# Tuning a minibinder against peptide deformylase

Peptide deformylase is the enzyme that removes the formyl group from the first methionine of newly made bacterial proteins. Our target comes from a Flammeovirgaceae bacterium, and the site spans exposed strand edges and a neighbouring pocket lined by loops and a helix.

The target sequence: MIIKDEAKLRVKCSKASILEASEIISKLERELKRSCERGRSGIGLAAIQIGIPKNVVIVRVIGSNGRQYNVDLVNAKIEKGFDKVCFRKEGCLSFPGKFVRTERYKEILVVNNDVEPHSFIATGLFGVCIQHELDHLNGVLLPDLDIDASRAIRASEK

The starting minibinder, 84 residues long: QRSSERVTVRLPDGTTVTLVREAAEVLLRLIERDPDAEFILHGEDEDDDEDGWYDAVVEVRRGGRRPFYVSASRRSPDDDDIYF

Predicted complex (target, then binder):
Amino acid sequence: MIIKDEAKLRVKCSKASILEASEIISKLERELKRSCERGRSGIGLAAIQIGIPKNVVIVRVIGSNGRQYNVDLVNAKIEKGFDKVCFRKEGCLSFPGKFVRTERYKEILVVNNDVEPHSFIATGLFGVCIQHELDHLNGVLLPDLDIDASRAIRASEK
Amino acid sequence: QRSSERVTVRLPDGTTVTLVREAAEVLLRLIERDPDAEFILHGEDEDDDEDGWYDAVVEVRRGGRRPFYVSASRRSPDDDDIYF
């Protein structure tokens, strides 16, 4: 069940072991598939969105050729981002019906924080979705990233 | 807003990927510094690019199997309202 309660999502998640990560990925895949079957098409999901406060994320992007590309992230981080742009319509399965304008890196270098760096460069929907899901692992949520609402929040701080 | 300059990088296996210049420079340095690594393109290449947004991953794989890497599989068509 995908969590909609903002307070339950305001958690800093912790590292996962490789063994437990496999189980978490299977649960994420089932919940993402269930959401799509119920008419809410999602391309990513973080473990905290199903109540598991661990650094595990899945991304499932369908290319223009109809193929699905699978990215599984365990204890990953963004090492560097490139070309910050406005992304005009970002949504989240935990905030149904809410789509906001965000500022995202167009391209990112992602690394695994395990013994040896394992890295890849992600672009387009891969890149934006990975940024979105890794934000979840730090309790950073879609309302925080709405560039219009974020400016209003900052203006109210003294 | 000014479009970032895009640069095409030829991976060791002969495939190509087009990135903004700074990202391309990072990728070129990774290729140069790690001659034993594999560089594998997943997703769309330049012919599916609509001038700014294409969906790709360049995996850097260093020997042995690593869990939870990018993979590809056949899937159903997508929907317009997509959640992250």
């Amino acid at each position: 069940m995908i969590i909609k309660d903002e307070a339950k999502l305001r958690v800093k998640c912790s590292k996962a072991s490789i063994l437990e990560a496999s189980e978490i990925i299977s649960k994420l895949e089932r919940e993402l598939k269930r959401s799509c079957e119920r008419g809410r098409s999602g391309i990513g999901l973080a473990a905290i969105q199903i109540g598991i406060p661990k650094n595990v994320v899945i991304v499932r992007v369908i290319g223009s050729n109809g193929r699905q590309y699978n990215v599984d992230l365990v204890n990953a981080k963004i090492e560097k981002g490139f070309d910050k742009v406005c992304f005009r319509k970002e949504g989240c399965l935990s905030f149904p019906g809410k789509f906001v304008r965000t500022e995202r890196y167009k391209e990112i270098l992602v690394v695994n924080n395990d013994v040896e760096p394992h890295s890849f460069i992600a672009t387009g929907l891969f890149g934006v979705c990975i940024q979105h899901e890794l934000d979840h692992l730090n309790g950073v949520l879609l309302p925080d990233l709405d560039i219009d609402a974020s400016r209003a929040i900052r203006a109210s701080e003294k | 807003q000014r479009s970032s300059e895009r640069v095409t990088v030829r991976l060791p296996d002969g495939t190509t990927v087009t990135l903004v210049r700074e990202a391309a420079e990072v990728l070129l340095r990774l290729i140069e510094r790690d001659p034993d690594a594999e560089f594998i393109l997943h997703g769309e290449d330049e012919d599916d690019d609509e001038d700014g947004w294409y969906d790709a991953v360049v995996e850097v794989r260093r020997g042995g199997r690593r869990p939870f890497y990018v993979s590809a599989s056949r899937r159903s068509p997508d929907d317009d309202d997509i959640y992250f």

The binder lays a helix against target Phe82, pairs a strand with target Ser119 through Thr123, and tucks its last two residues, Tyr83 and Phe84, into the pocket. Each variant makes one substitution in the working design, the best one so far. All structures and binding outcomes here are computed, and none has been measured.

## 1. A23V

Is A23V bad news for binding? Yes, the predicted loss is large. Binder Ala23 sits in the first helix, resting against target Phe82. With valine there, no reliable bound arrangement emerges. Valine branches right beside the backbone, which may suit neither the helix nor its fit against that ring.

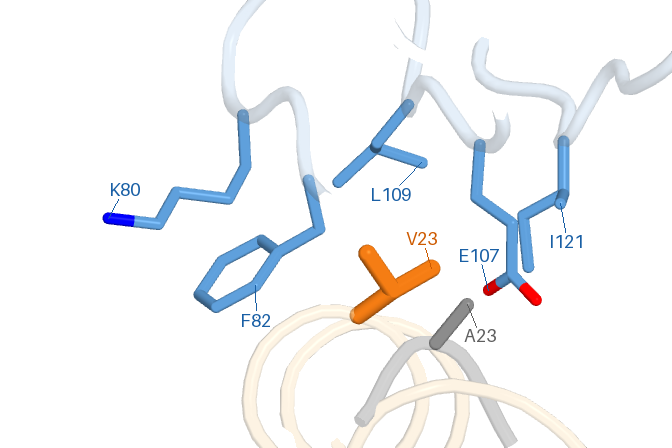
A23V near target Phe82, Glu107 and Ile121, with the old side chain in gray, the new one in orange and target residues in blue. The close-ups each come from a single predicted structure, whose polar contacts are dashed; some don't hold up in repeat predictions, and the text doesn't count them.

## 2. R66E

True or false: the R66E variant and the working design bind about equally? False; the variant is predicted to bind far worse. Binder Arg66, in a loop, only grazes target His118, yet glutamate leaves the docking uncertain. Repulsion from nearby target Asp114 and Glu116 is a plausible cause.

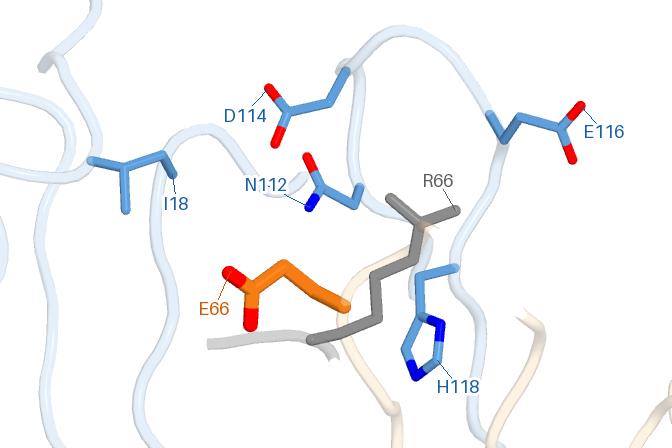
R66E laid onto the earlier design's pose, near target Asp114, Glu116 and His118.

## 3. L30I

Does the L30I variant hold the target more tightly? Seemingly not; its modelled grip loosens drastically. Binder Leu30, in the first helix, just brushes target Leu109, and the isoleucine variant finds no dependable placement. So faint a contact explains little, though branching next to the backbone may disturb the helix.

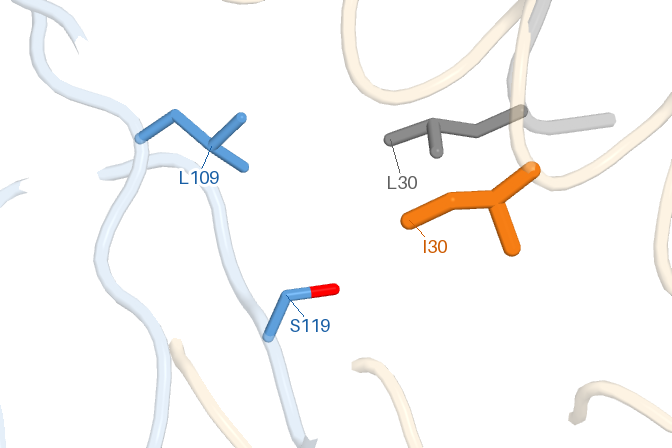
L30I laid onto the earlier design's pose, near target Leu109 and Ser119.

## 4. H42Y

After H42Y, does binding go down? No, it is predicted to stay level. In the binder's third strand, His42 leans on target Tyr69, and tyrosine does the same, suggesting that either ring will serve. Elsewhere, binder Glu59 gains a hydrogen bond to target His118, while binder Val60 stops packing against target Ser119. The working design keeps histidine.

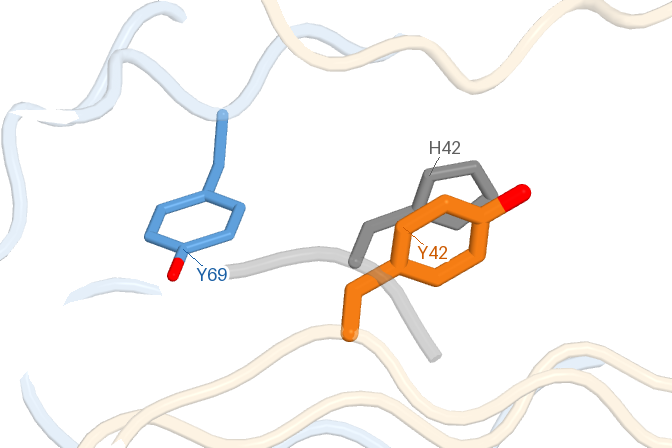
H42Y beside target Tyr69.

## 5. A23P

What happens to binding in the A23P variant? It is expected to fall steeply. Where binder Ala23 meets target Phe82, proline yields no convincing complex. Proline lacks the backbone NH used in helical hydrogen bonding and restricts the chain's shape, so it may distort this end of the helix.

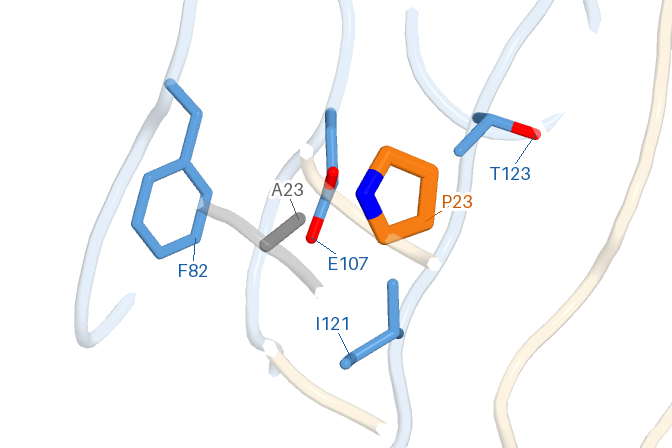
A23P near target Phe82, Glu107 and Ile121.

## 6. Y69E

How would Y69E change the binder's engagement with the target? It strengthens predicted engagement, and the variant becomes the working design.

Binder Tyr69, in the fifth strand, makes only glancing contact with target Asn70 and Asp72. Glu69 forms a backbone-to-backbone hydrogen bond with Asn70. Meanwhile, binder Asp55 settles against target Gly63, and binder Ser4 loses its hydrogen bond to target Asp83. Since the new bond at position 69 uses only main-chain atoms, the benefit may come from better strand pairing.

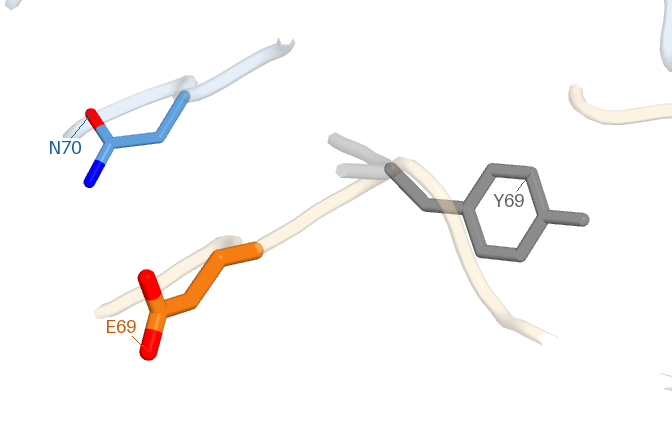
Y69E beside target Asn70, with the old binder laid onto the new pose.

## 7. R65G

Does R65G spell trouble for binding? No, the prediction is neither better nor worse. Binder Arg65 is a loop residue that skims target His118, whereas glycine makes a backbone hydrogen bond to target Glu116. Binder Arg66 gains a salt bridge to target Asp114, and binder Pro67 slips off His118. These exchanges may cancel out, and Arg65 stays.

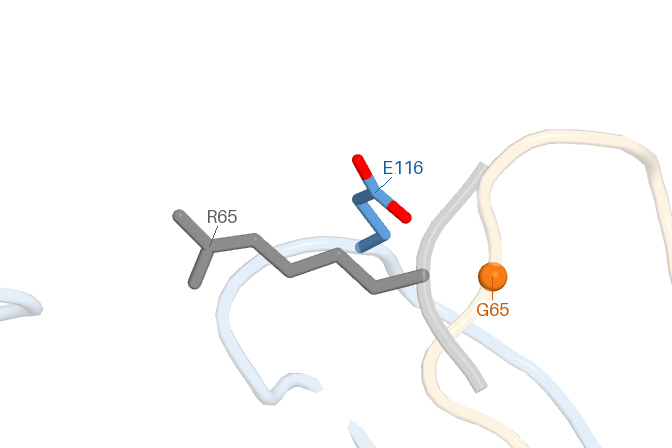
R65G beside target Glu116.

## 8. R6H

Suppose we claim that R6H leaves binding about equal. Does that hold? No, the variant is predicted to bind worse. In the working design, Arg6 of the binder's first strand lightly touches target Glu107. Histidine is similarly marginal beside target Lys106 and Glu107, and binder Tyr54 stops packing against Glu107. Giving up a positive charge near that acid may be the cost.

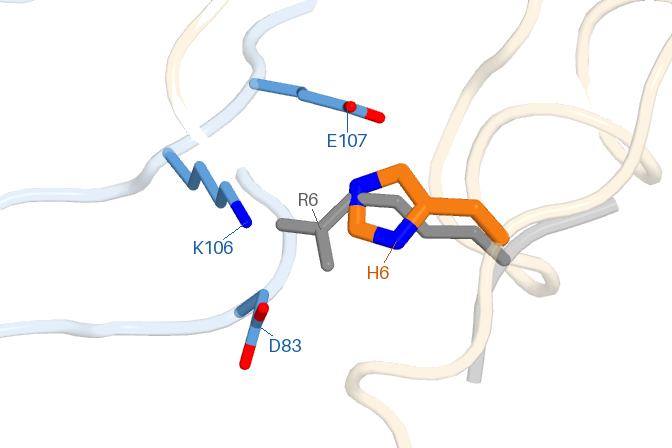
R6H near target Asp83, Lys106 and Glu107.

## 9. E69F

Does E69F give a tighter hold? Apparently not; the computed grip stays similar. Binder Phe69 keeps glutamate's backbone bond to target Asn70 and also packs against that residue. Glu69 remains in the working design, but its charge looks dispensable. Because an aromatic ring does equally well, bulk alone cannot explain why tyrosine fares worse.

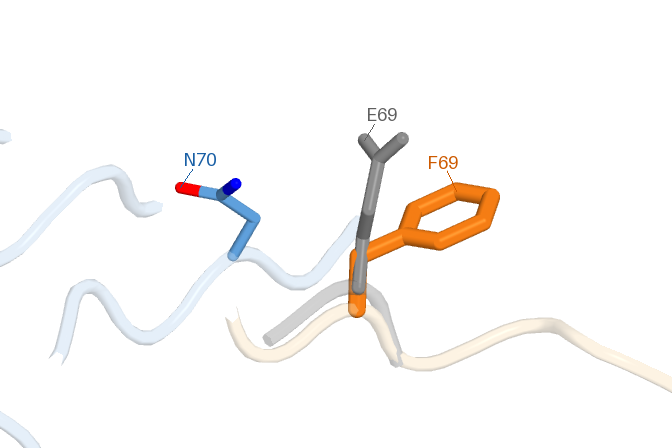
E69F beside target Asn70.

## 10. E69S

Does binding drop after E69S? No, it holds steady in the prediction. Binder Ser69 preserves the backbone pairing with target Asn70 and adds a further hydrogen bond to it. Acidic, aromatic and small polar side chains now perform alike here, which points to their shared backbone bond as the useful feature. Glu69 is retained.

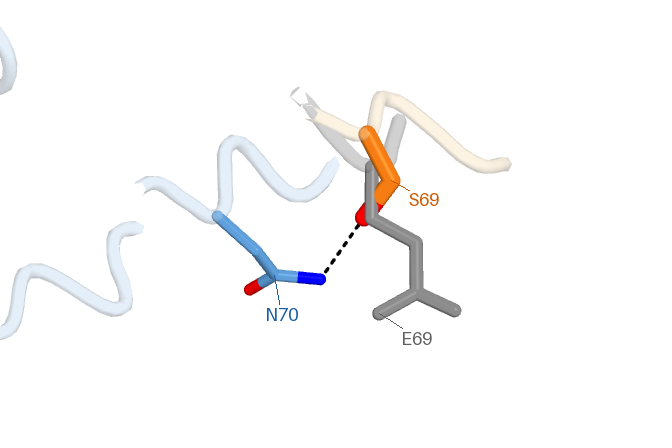
E69S beside target Asn70.

## 11. L19K

What does L19K do to binding? It likely lowers it a great deal, according to the prediction. Binder Leu19, in the second strand, nestles against target Glu107 and Ile121. Lysine loses Ile121 and scarcely reaches Glu107, despite their opposite charges. Neighbouring binder Val20 also loses its backbone hydrogen bond to Glu107 and its packing against target Phe82 and Asp83. Leucine's nonpolar bulk seems to seat this whole stretch.

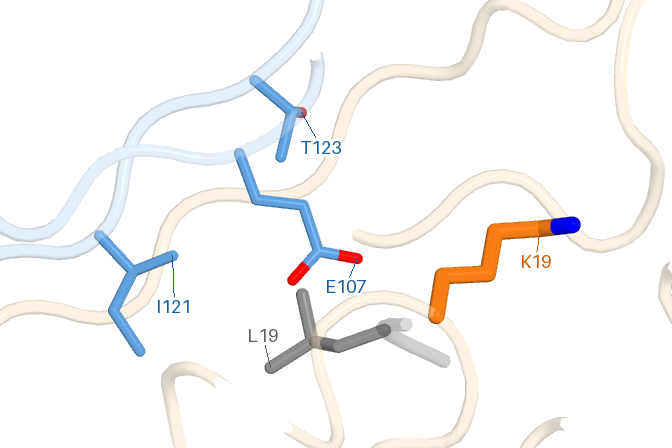
L19K near target Glu107, Ile121 and Thr123.

## 12. V60I

How does V60I affect engagement? The modelled engagement grows stronger, so Ile60 joins Glu69 in the working design.

In the binder's fourth strand, both valine and isoleucine pair with the backbone of target Ser119 and pack against it. The gains appear elsewhere: binder Leu30 now packs against target Leu109, and binder Arg65 forms a salt bridge with target Glu116. Isoleucine keeps valine's strand-friendly branching, and its extra carbon may help settle the surrounding structure.

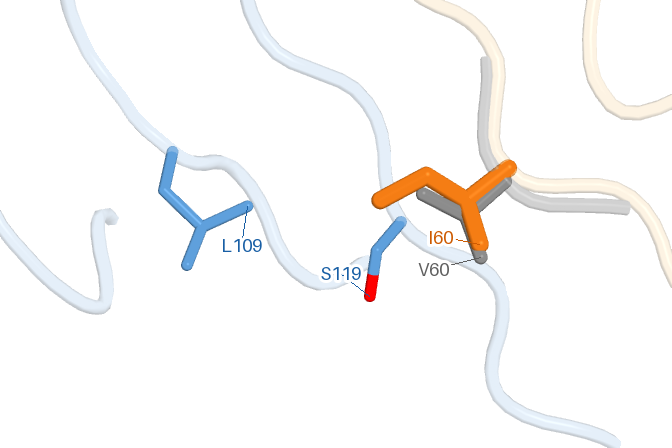
V60I near target Leu109 and Ser119.

## 13. L30V

Is L30V a setback? Yes, predicted binding weakens. Binder Leu30 now rests on target Leu109, while the shorter valine makes no consistent contact with the target. Reach cannot be the whole story, since isoleucine also fares poorly. Both replacements branch beside the backbone, so this helical position probably prefers leucine's shape.

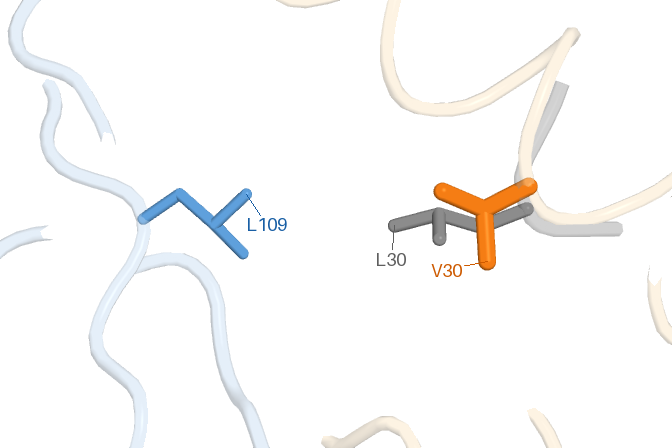
L30V near target Leu109.

## 14. A23I

True or false: the A23I variant binds about as well as the working design? False; it is expected to bind worse. Binder Ile23 keeps alanine's contact with target Phe82 and extends to target Glu107, Ile108 and Ile121. Farther along the helix, however, binder Val26 shifts from Phe82 to target Lys80, and binder Leu30 leaves target Leu109.

The added contacts seem to come at the price of the helix's fit. Alanine beats every replacement tried, although size alone does not explain it: the smaller valine, tested in an earlier design, is more disruptive.

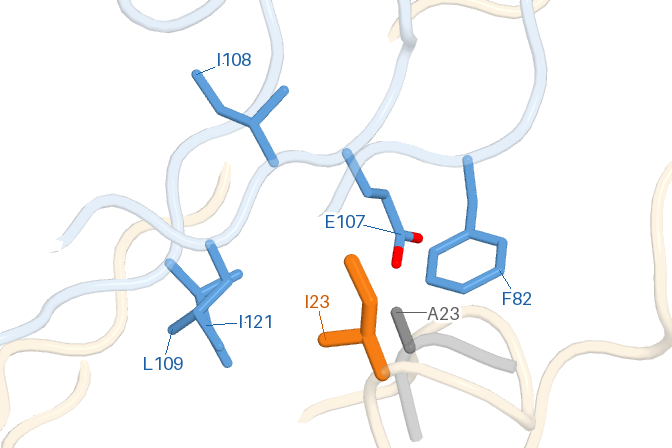
A23I among target Phe82, Glu107, Ile108, Leu109 and Ile121.

## 15. D55N

Does the D55N variant cling more tightly? Seemingly yes; predicted binding improves, and Asn55 is carried forward.

In the working design, binder Asp55 lies in a loop against target Gly63 and hydrogen-bonds to target Ser64. Asparagine instead packs against target Tyr69 and hydrogen-bonds to the backbone of target Leu125 and Phe126. Binder Asp45 also gains hydrogen bonds to that tyrosine, and binder Asp51 forms a salt bridge with target Arg88, although binder Leu30 and Tyr54 lose some contacts. A neutral amide may be easier than a charged acid to bury among these hydrophobic residues.

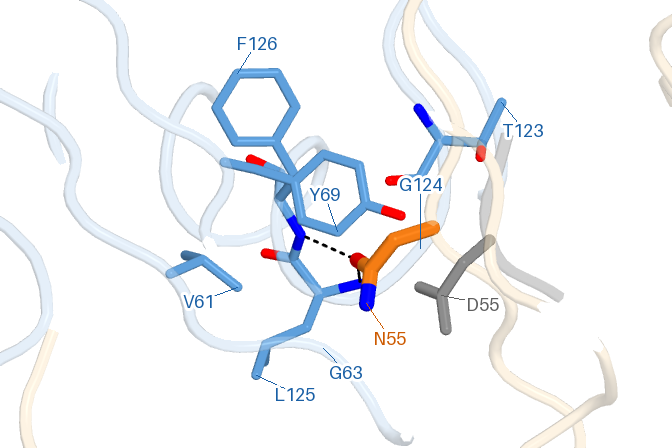
D55N among target Gly63, Tyr69, Leu125 and Phe126.

## 16. H42L

With H42L, does binding decline? No, the computed result is about level. By now binder His42 has no persistent target contact, and leucine merely brushes target Arg67. Together with the tyrosine variant, this suggests a tolerant strand position. His42 stays.

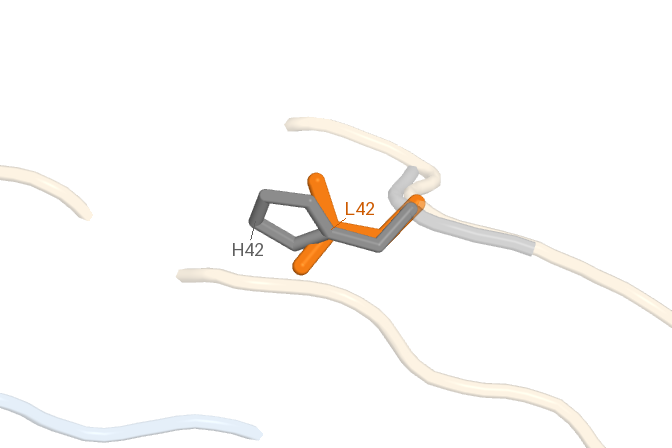
H42L, with no target residue close enough to be drawn.

## What this target wants from a binder

The best design combines Y69E, V60I and D55N. It has a confidently modelled interface and is predicted to bind far better than the starting design.

Its sequence: QRSSERVTVRLPDGTTVTLVREAAEVLLRLIERDPDAEFILHGEDEDDDEDGWYNAVVEIRRGGRRPFEVSASRRSPDDDDIYF

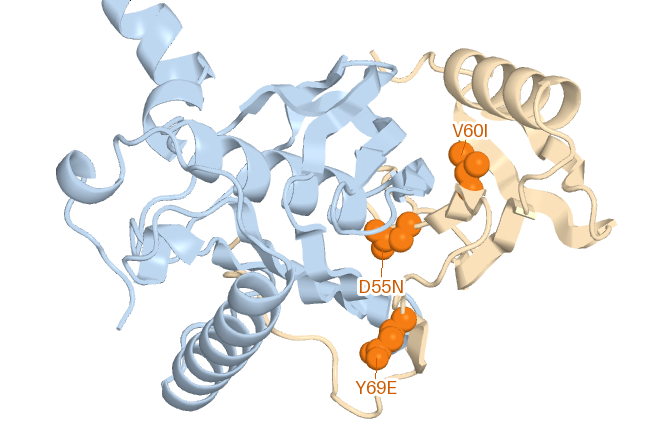
The whole final complex, with the target in pale blue, the binder in pale orange and side chains that differ from the start as orange spheres.

The predictions favor backbone pairing supported by well-fitted nonpolar side chains. Binder Tyr54, Ala56, Val58 and Ile60 bond along the target backbone from Gly124 to Ser119. Binder Trp53 lies against target Val85, Phe87 and Val128, while binder Tyr83 and Phe84 fill the pocket around target Ile43, Cys92 and His132. These aromatic residues appear to be anchors, though no variant tests them.

Among the binder positions tested, the models prefer leucine at 19 against target Ile121, alanine at 23 against target Phe82, neutral asparagine at 55 beside target Leu125 and Phe126, and isoleucine at 60. Leu30, Arg6 and Arg66 also look worth keeping. Positions 42 and 65 tolerate the substitutions tried. At 69, glutamate, phenylalanine and serine do equally well, although that residue's bond to target Asn70 is absent from the final model.

The predictions argue against valine or isoleucine at binder positions 23 and 30, proline at 23, lysine at 19, histidine at 6, glutamate at 66 and a return to tyrosine at 69.